Mutating a minibinder against UPF0102 protein KDB20_11150

A tyrosine on a helix rich in arginine marks the site on UPF0102 protein KDB20_11150, from a Microthrixaceae bacterium. Small and aliphatic side chains continue along that helix, with a strand and a charged loop nearby. Nothing here is measured: all structures and binding effects are computational predictions.

The target, possibly one domain of the full protein: MSTQRSTIGRDGETVAANWYLRAGYEIEARNWHCREGELDIVAHRIDERGVACVVVCEVKTRSSARFGSAAEAVTRSKQYKIRAATVRYLAQRDGGPCSIRFDVAVVDRSPHGYGVRVIEGAF

The starting binder, 73 residues long: MKLTIKQKINILINSPDAQLALEVAIDLIKKFKELNKEERKEMIEFIKKEIGIGDGENKFLASELYKILKELQ

The two are predicted to dock like this:
């Protein structure tokens, strides 16, 4: 019996993860889950002073449908869950002081492949 | 652990800056791990009380911190 997981969602997350890699980030975690919620991508980059900037990115994958205003926003409820999960993640993280940023990656699937737009500091 | 822990809890609950509140929550978890059994109990009771009377927009984050500390206790 096959299990059909969210292959489209995983493809979109991979596209977003590759965007961070090309931008000089390292991926710490993908699909990190706890009771409070889920973190799609956790990445970091070390600045010139040796301080980590940790980015938590929510990935929104769309088929070629029209871009809607709902796709731009992460609801207050979802922001709450992401922040709660981030507290748990960082409590376990062995990395010292860090800054934290919350991004949204909008991934558009089309017949020609995937496009990605990252909204840094989306919330 | 002294007055600074209570001040940090006040910041967590009442700060309009969600980023600062998040950083304070993480710091409070680390401080909690350094506390003895009685100090942990006092901190948990204080947070529970402050959540009930606080009116800051980060009250939800304080509630999640409370749950995490109860698990670490």
């Amino acid at each position: 019996m096959s299990t059909q997981r969210s292959t489209i969602g995983r493809d979109g997350e991979t596209v977003a993860a590759n965007w961070y890699l090309r931008a000089g980030y390292e991926i710490e975690a993908r699909n990190w889950h706890c009771r409070e919620g889920e973190l799609d991508i956790v990445a970091h980059r070390i600045d010139e002073r040796g301080v980590a900037c940790v980015v938590v990115c929510e990935v929104k994958t769309r088929s070629s449908a029209r871009f809607g205003s709902a796709a731009e926003a992460v609801t207050r409820s979802k922001q709450y869950k992401i922040r709660a999960a981030t507290v748990r993640y960082l409590a376990q993280r062995d990395g010292g002081p860090c800054s934290i940023r919350f991004d949204v990656a909008v991934v558009d699937r089309s017949p020609h492949g995937y496009g990605v737009r990252v909204i840094e500091g989306a919330f | 652990m002294k007055l600074t822990i209570k001040q940090k809890i006040n910041i967590l609950i009442n700060s309009p800056d969600a980023q600062l509140a998040l950083e304070v929550a993480i710091d409070l978890i680390k401080k909690f791990k350094e506390l003895n059994k009685e100090e942990r109990k006092e901190m948990i009771e204080f947070i529970k009380k402050e959540i009930g009377i606080g009116d800051g927009e980060n009250k939800f984050l304080a509630s999640e911190l409370y749950k995490i500390l109860k698990e670490l206790q």

The binder initially presents helix 2 to the target's Val87, Leu90, Ala91, Ile100 and Phe102, and helix 4 to its Tyr80, Ala84, Val87 and Arg88. Each round mutates the working design, meaning the best binder so far, and is judged against it.

Round 1. Gln19→Glu is expected to hurt binding badly. In helix 2, Gln19 rests against the target's Ile100 and hydrogen bonds to its backbone; with glutamate, the complex has no reliable model. The two side chains are nearly the same shape, but glutamate carries a charge and lacks the amide's hydrogen bond donor, which probably makes it a poor partner for this strand. The starting binder remains the working design.

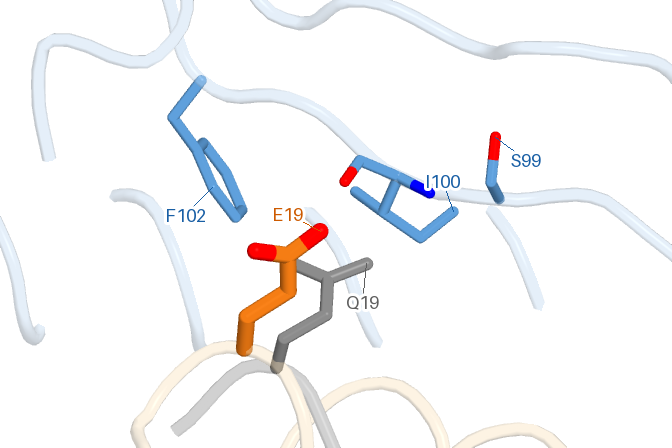
Gln19→Glu beside the target's Ser99, Ile100 and Phe102, with the old side chain gray, the new one orange and target residues blue. In every panel, a dashed line is a polar contact in that particular model; the text counts only contacts that most of the models share.

Round 2. With Glu23→Tyr + Lys33→Arg, predicted binding is improved. Both positions lie in helix 2. Glu23 only grazes the target's Cys98, Ser99 and Ile100, whereas tyrosine lies against Ser99 and Ile100 and hydrogen bonds to the Ile100 backbone. Arg33 keeps the bond that lysine makes to the backbone of the target's Ala91. A ring that covers the strand and ends in a hydroxyl is a plausible source of the gain, although the mutations are not tested separately. Both enter the working design.

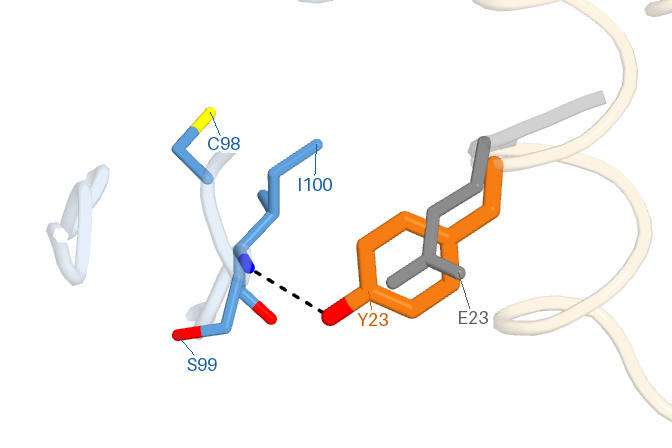
Glu23→Tyr with the target's Cys98, Ser99 and Ile100.

Round 3. Lys30→Gln + Glu64→Pro + Glu71→Met greatly reduces predicted binding. Lys30, in helix 2, has no lasting contact with the target. In helix 4, Glu64 sits against the target's Ala84 and like-charged Glu36 and forms a salt bridge with Arg88, while Glu71 pairs with the target's Arg35 and Arg88. The variant cannot be placed with confidence. Removing both acids from a basic surface could explain this, as could proline disturbing the helix. The working design stands.

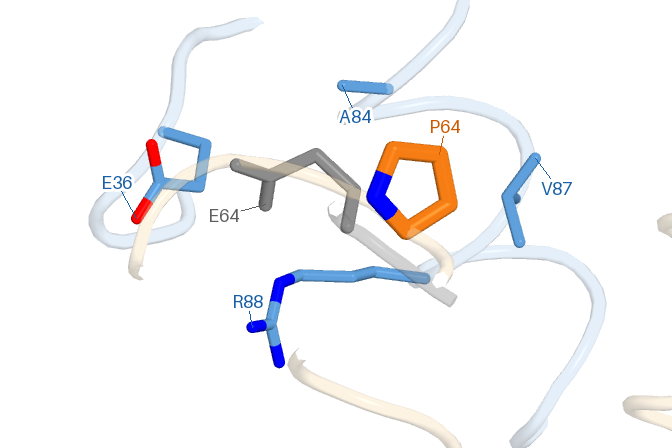
Glu64→Pro, overlaid on the earlier design's pose, with the target's Glu36, Ala84, Val87 and Arg88.

Round 4. Tyr23→Val + Glu64→Asn is expected to hurt severely, and no dependable binding arrangement emerges. Valine has neither the reach nor the hydroxyl that Tyr23 offers the target's strand. Asparagine suits a salt bridge no better, being neutral and shorter than the Glu64 that pairs with the target's Arg88. Either loss might be responsible, and neither mutation is kept.

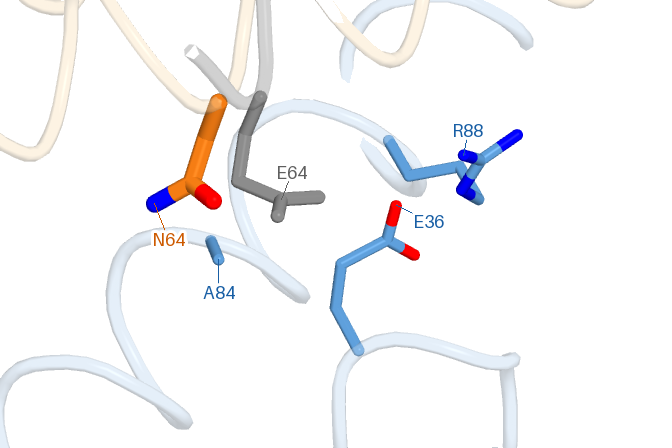
Glu64→Asn near the target's Glu36, Ala84 and Arg88.

Round 5. For Ala25→Arg + Arg33→Ile + Glu57→Arg, predicted binding is sharply reduced. Beforehand, Ala25 in helix 2 touches the target's Val87, Arg33 bonds to its Ala91 backbone, and the loop residue Glu57 brushes its Arg76 and Tyr80. Afterwards the binder's position is uncertain. Crowding at Val87, a missing donor at position 33 and repulsion near Arg76 are all possible causes. The variant is dropped.

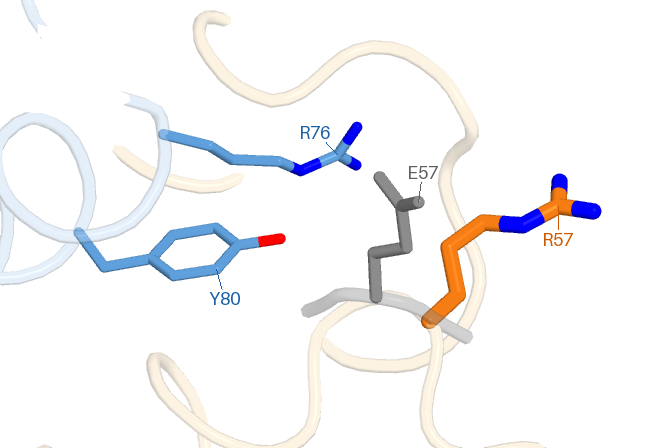
Glu57→Arg, superposed on the earlier design's pose, beside the target's Arg76 and Tyr80.

Round 6. Ala25→Arg alone is also expected to hurt greatly. Alanine's methyl group meets the target's Val87, and arginine in its place leaves no trustworthy model of the complex. A long, charged side chain probably cannot fit this close, nonpolar contact. This mutation is enough to account for round 5, so that round says little about its two companions. Ala25 stays.

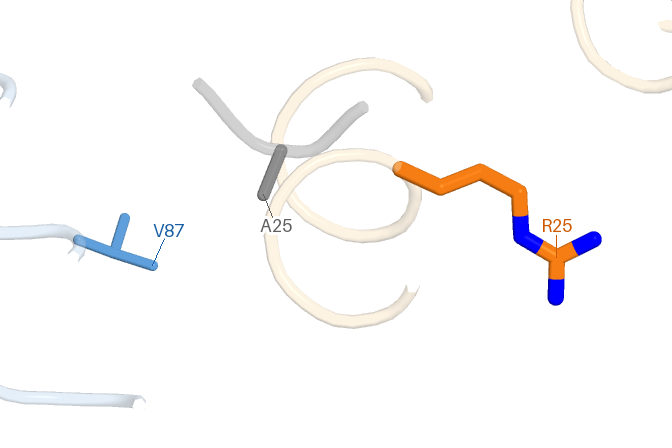
Ala25→Arg next to the target's Val87.

Round 7. Predicted binding is reduced by Tyr23→Trp + Lys30→Arg, though less drastically. Tryptophan still covers the target's Ser99 and Ile100, but its hydrogen bond goes to the backbone of Cys98 instead of Ile100. Arg30 reaches the backbone of the target's Gly95, where lysine has no steady partner. The added bond does not yield a net gain, and the contacts leave the reason open; perhaps the larger ring fits the strand less well. Both mutations are set aside.

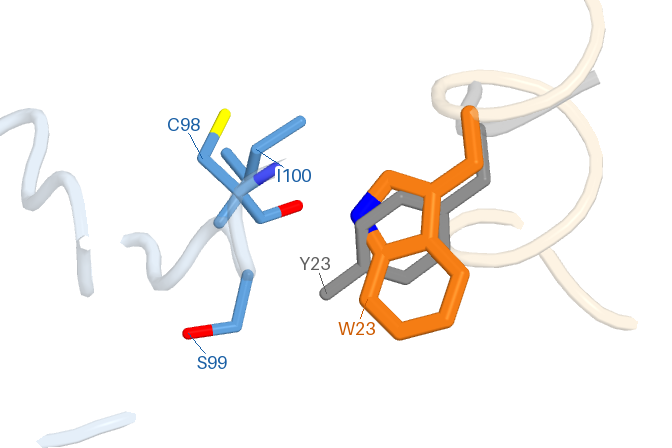
Tyr23→Trp against the target's Cys98, Ser99 and Ile100.

Round 8. Tyr23→Glu + Arg33→Lys + Glu57→Asn brings a large fall in predicted binding. The first two mutations undo round 2. Glu23 makes no persistent contact, giving up tyrosine's hold on the target's Ser99 and Ile100, while Lys33 preserves the bond to the target's Ala91 backbone. Asn57 loses glutamate's light touch on the target's Arg76 and Tyr80. The tyrosine looks like the main loss, but the loop mutation may contribute. Nothing is carried forward.

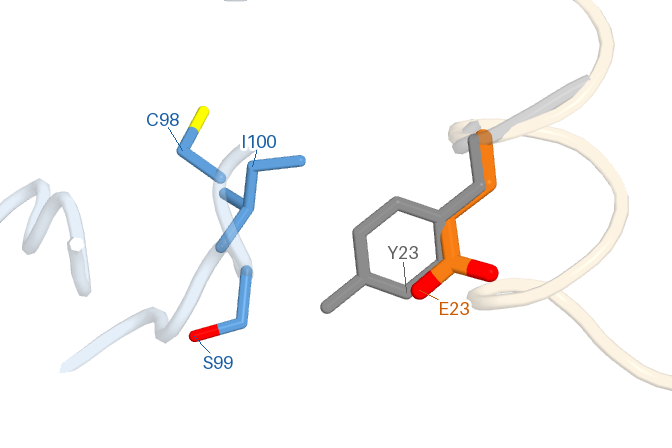
Tyr23→Glu facing the target's Cys98, Ser99 and Ile100.

Round 9. Tyr23→Arg + Leu61→Phe + Lys67→Arg is expected to hurt substantially. Tyr23 again gives up its place on the target's strand. In helix 4, Leu61 and Lys67 only skim the target's Val87 and Arg88, respectively. The variant's placement is too uncertain to show new contacts. Losing the tyrosine ring or forcing a bulky phenylalanine toward Val87 might explain the result, but the three effects cannot be separated. The working design is retained.

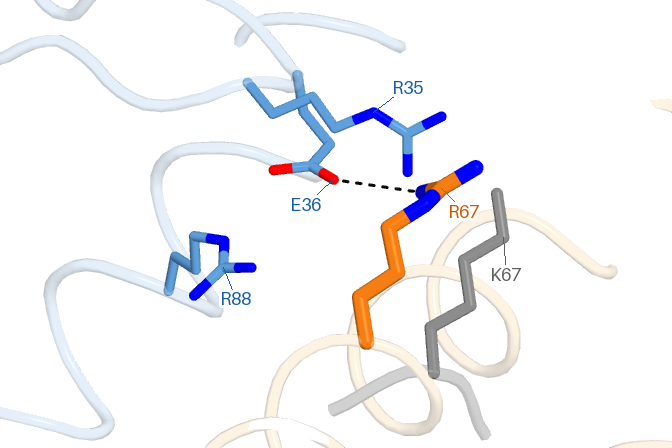
Lys67→Arg near the target's Arg35, Glu36 and Arg88.

Round 10. With Tyr23→Phe + Arg33→Val, predicted binding is much reduced, and the binder finds no convincing position. Phenylalanine keeps the ring but lacks the hydroxyl that presumably bonds to the target's Ile100 backbone. Valine cannot replace arginine as a donor to the target's Ala91 backbone. The result fits a role for the hydroxyl without isolating it, and the pair is discarded.

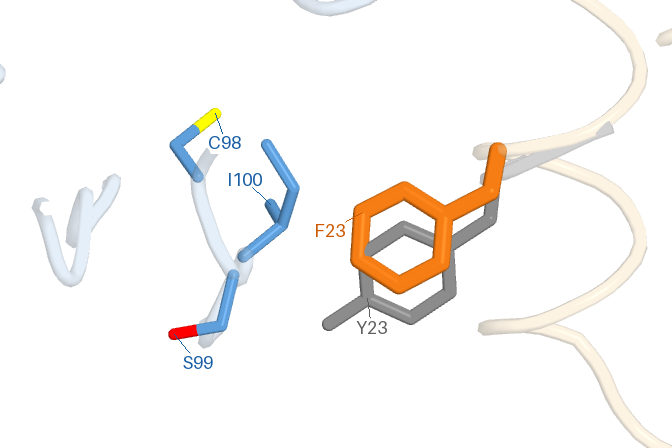
Tyr23→Phe alongside the target's Cys98, Ser99 and Ile100.

Round 11. Ile26→Leu is expected to help. From helix 2, isoleucine contacts the target's Leu90, while leucine contacts both Leu90 and Val87. Elsewhere, the binder's Glu57 settles against the target's Tyr80. The two isomers differ in where they branch, and leucine's more distant fork seems to fill this hydrophobic patch better. Leu26 joins the working design.

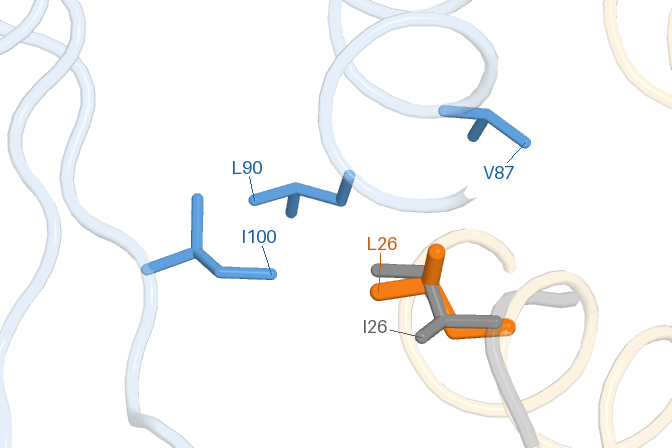
Ile26→Leu among the target's Val87, Leu90 and Ile100.

Round 12. Leu61→Val leaves predicted binding essentially unchanged. Leucine now rests on the target's Val87, and the shorter valine meets Arg83 instead. The binder's Arg33 also loses its hydrogen bond to the target's Ala91 backbone. Position 61 apparently tolerates a smaller aliphatic residue, and the Arg33 bond may matter little. With no gain, Leu61 is kept.

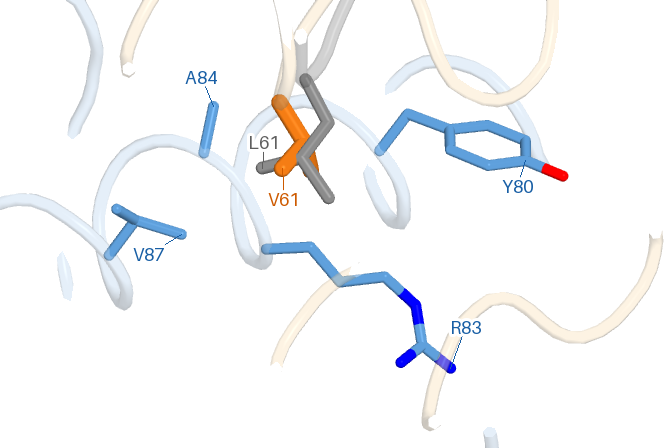
Leu61→Val with the target's Tyr80, Arg83, Ala84 and Val87.

Round 13. Ala18→Leu + Tyr23→Ile + Glu64→Gly lowers predicted binding steeply. Ala18, in helix 2, lies against the target's Arg83, where leucine may be too large. Isoleucine cannot supply Tyr23's hydrogen bond to the target's strand. Glycine removes the side chain with which Glu64 touches the target's Glu36, Ala84 and Arg88, salt bridge included, and may loosen helix 4. No reliable complex is available to distinguish these explanations, and none of the mutations is adopted.

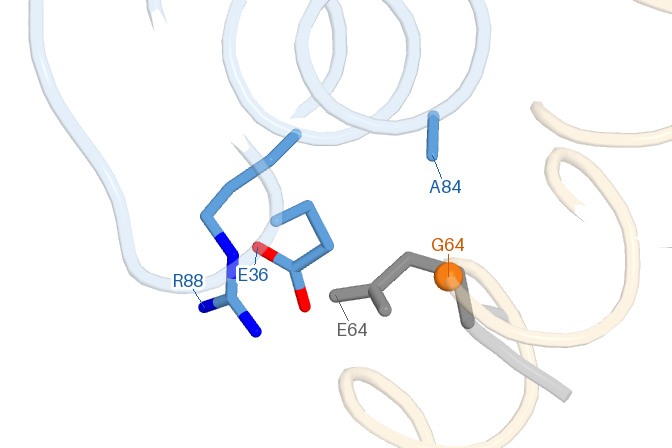
Glu64→Gly beside the target's Glu36, Ala84 and Arg88.

Round 14. Ala18→Tyr + Glu64→Arg + Ile68→Phe is expected to do great harm, with the binder's placement again unresolved. Aromatic rings replace Ala18, against the target's Arg83, and helix 4's Ile68, against its Val87 and Arg88, so either could crowd the interface. Arginine at 64 might suit the target's Glu36, but it puts a positive charge where glutamate pairs with Arg88. The blame cannot be divided, and the working design stays as it is.

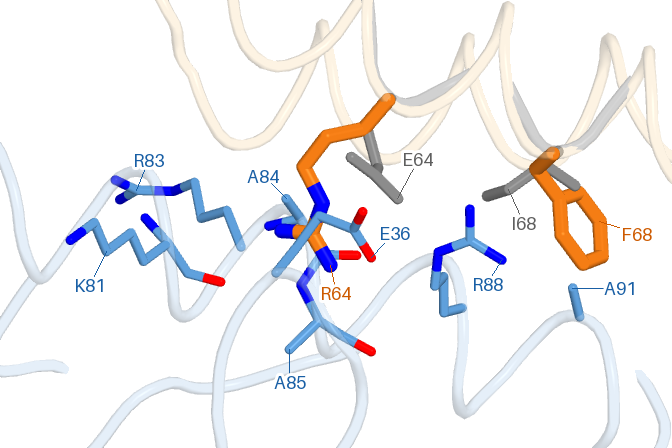
Glu64→Arg + Ile68→Phe, laid over the earlier design's pose, with target residues including Glu36, Ala84, Arg88 and Ala91.

Round 15. Predicted binding is improved with Phe60→Leu + Ser63→Glu + Lys67→Arg, all in helix 4. Leu60 keeps phenylalanine's contact with the target's Tyr80 but not with Lys81. Neither serine nor glutamate at 63 engages the target steadily. Where Lys67 barely reaches the target's Glu36 and Arg88, Arg67 forms a salt bridge with Glu36 and lies against Arg35, despite the like charges of Arg35 and Arg88. That salt bridge may drive the gain, though it is not isolated. Arg67's presence here also suggests that round 9's loss came from its companions. All three mutations are carried forward.

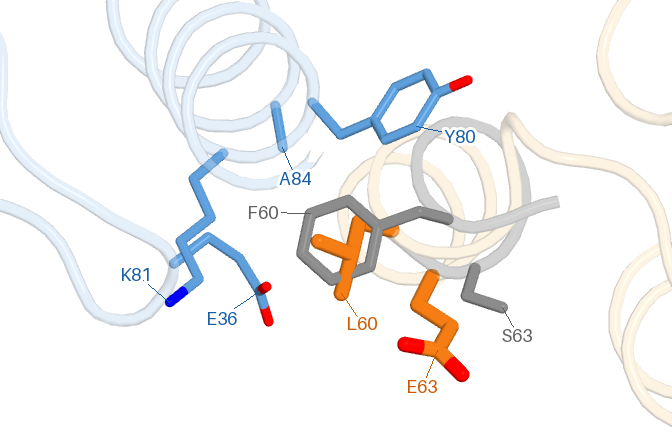
Phe60→Leu + Ser63→Glu with the target's Glu36, Tyr80, Lys81 and Ala84.

Round 16. After Asn14→Lys, predicted binding is about the same. This helix 1 position has no sustained contact with the target as either residue, so the added charge probably has nothing to act on. Asn14 is retained.

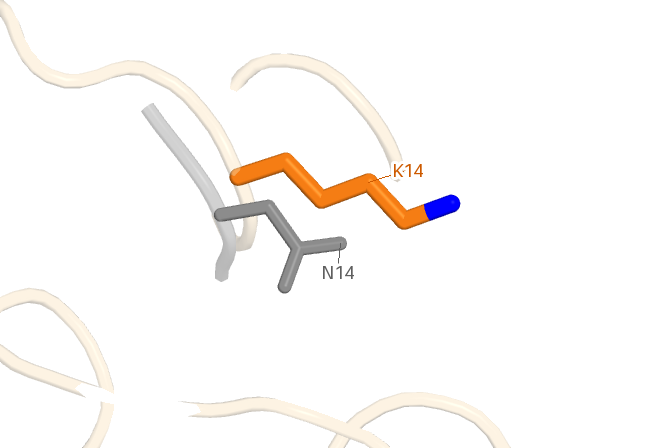
Asn14→Lys, with no target residue close enough to be drawn.

The best design overall is that of round 15, carrying Glu23→Tyr + Ile26→Leu + Lys33→Arg + Phe60→Leu + Ser63→Glu + Lys67→Arg. Its predicted binding is far better than that of the start, and its interface is modelled with confidence.

Final sequence: MKLTIKQKINILINSPDAQLALYVALDLIKKFRELNKEERKEMIEFIKKEIGIGDGENKLLAEELYRILKELQ

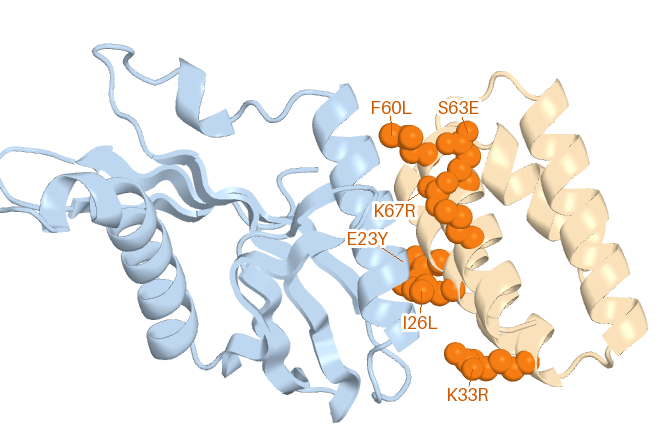
The whole final complex, with the target pale blue, the binder pale orange and side chains that differ from the start as orange spheres.

For this target, the predictions favor a close-fitting nonpolar center around its Val87. The binder's Leu22, Ala25, Leu26, Leu61 and Ile68 all meet that residue, with Leu22 extending to the target's Ile100 and Phe102, and Leu26 to its Leu90. Position 26 prefers leucine to isoleucine, and 61 accepts leucine or valine. Along the target's strand, the favored residues are Gln19 and Tyr23, neutral side chains that hydrogen bond to the Ile100 backbone. Every replacement of Tyr23 fares worse, though always alongside other mutations.

Around this center, the models favor matched charges: the binder's Glu64 and Glu71 with the target's Arg88, Glu57 with its Arg76, and Arg67 with its Glu36. The binder's Glu57 and Leu60 also cover the target's Tyr80. Arg33 has no steady contact in the final model. The clearest things to avoid are glutamate at 19 and arginine at 25, each predicted to be very damaging alone. On evidence from combined mutations only, the predictions also discourage removing the acid at 64 or adding bulk at 18 and 68.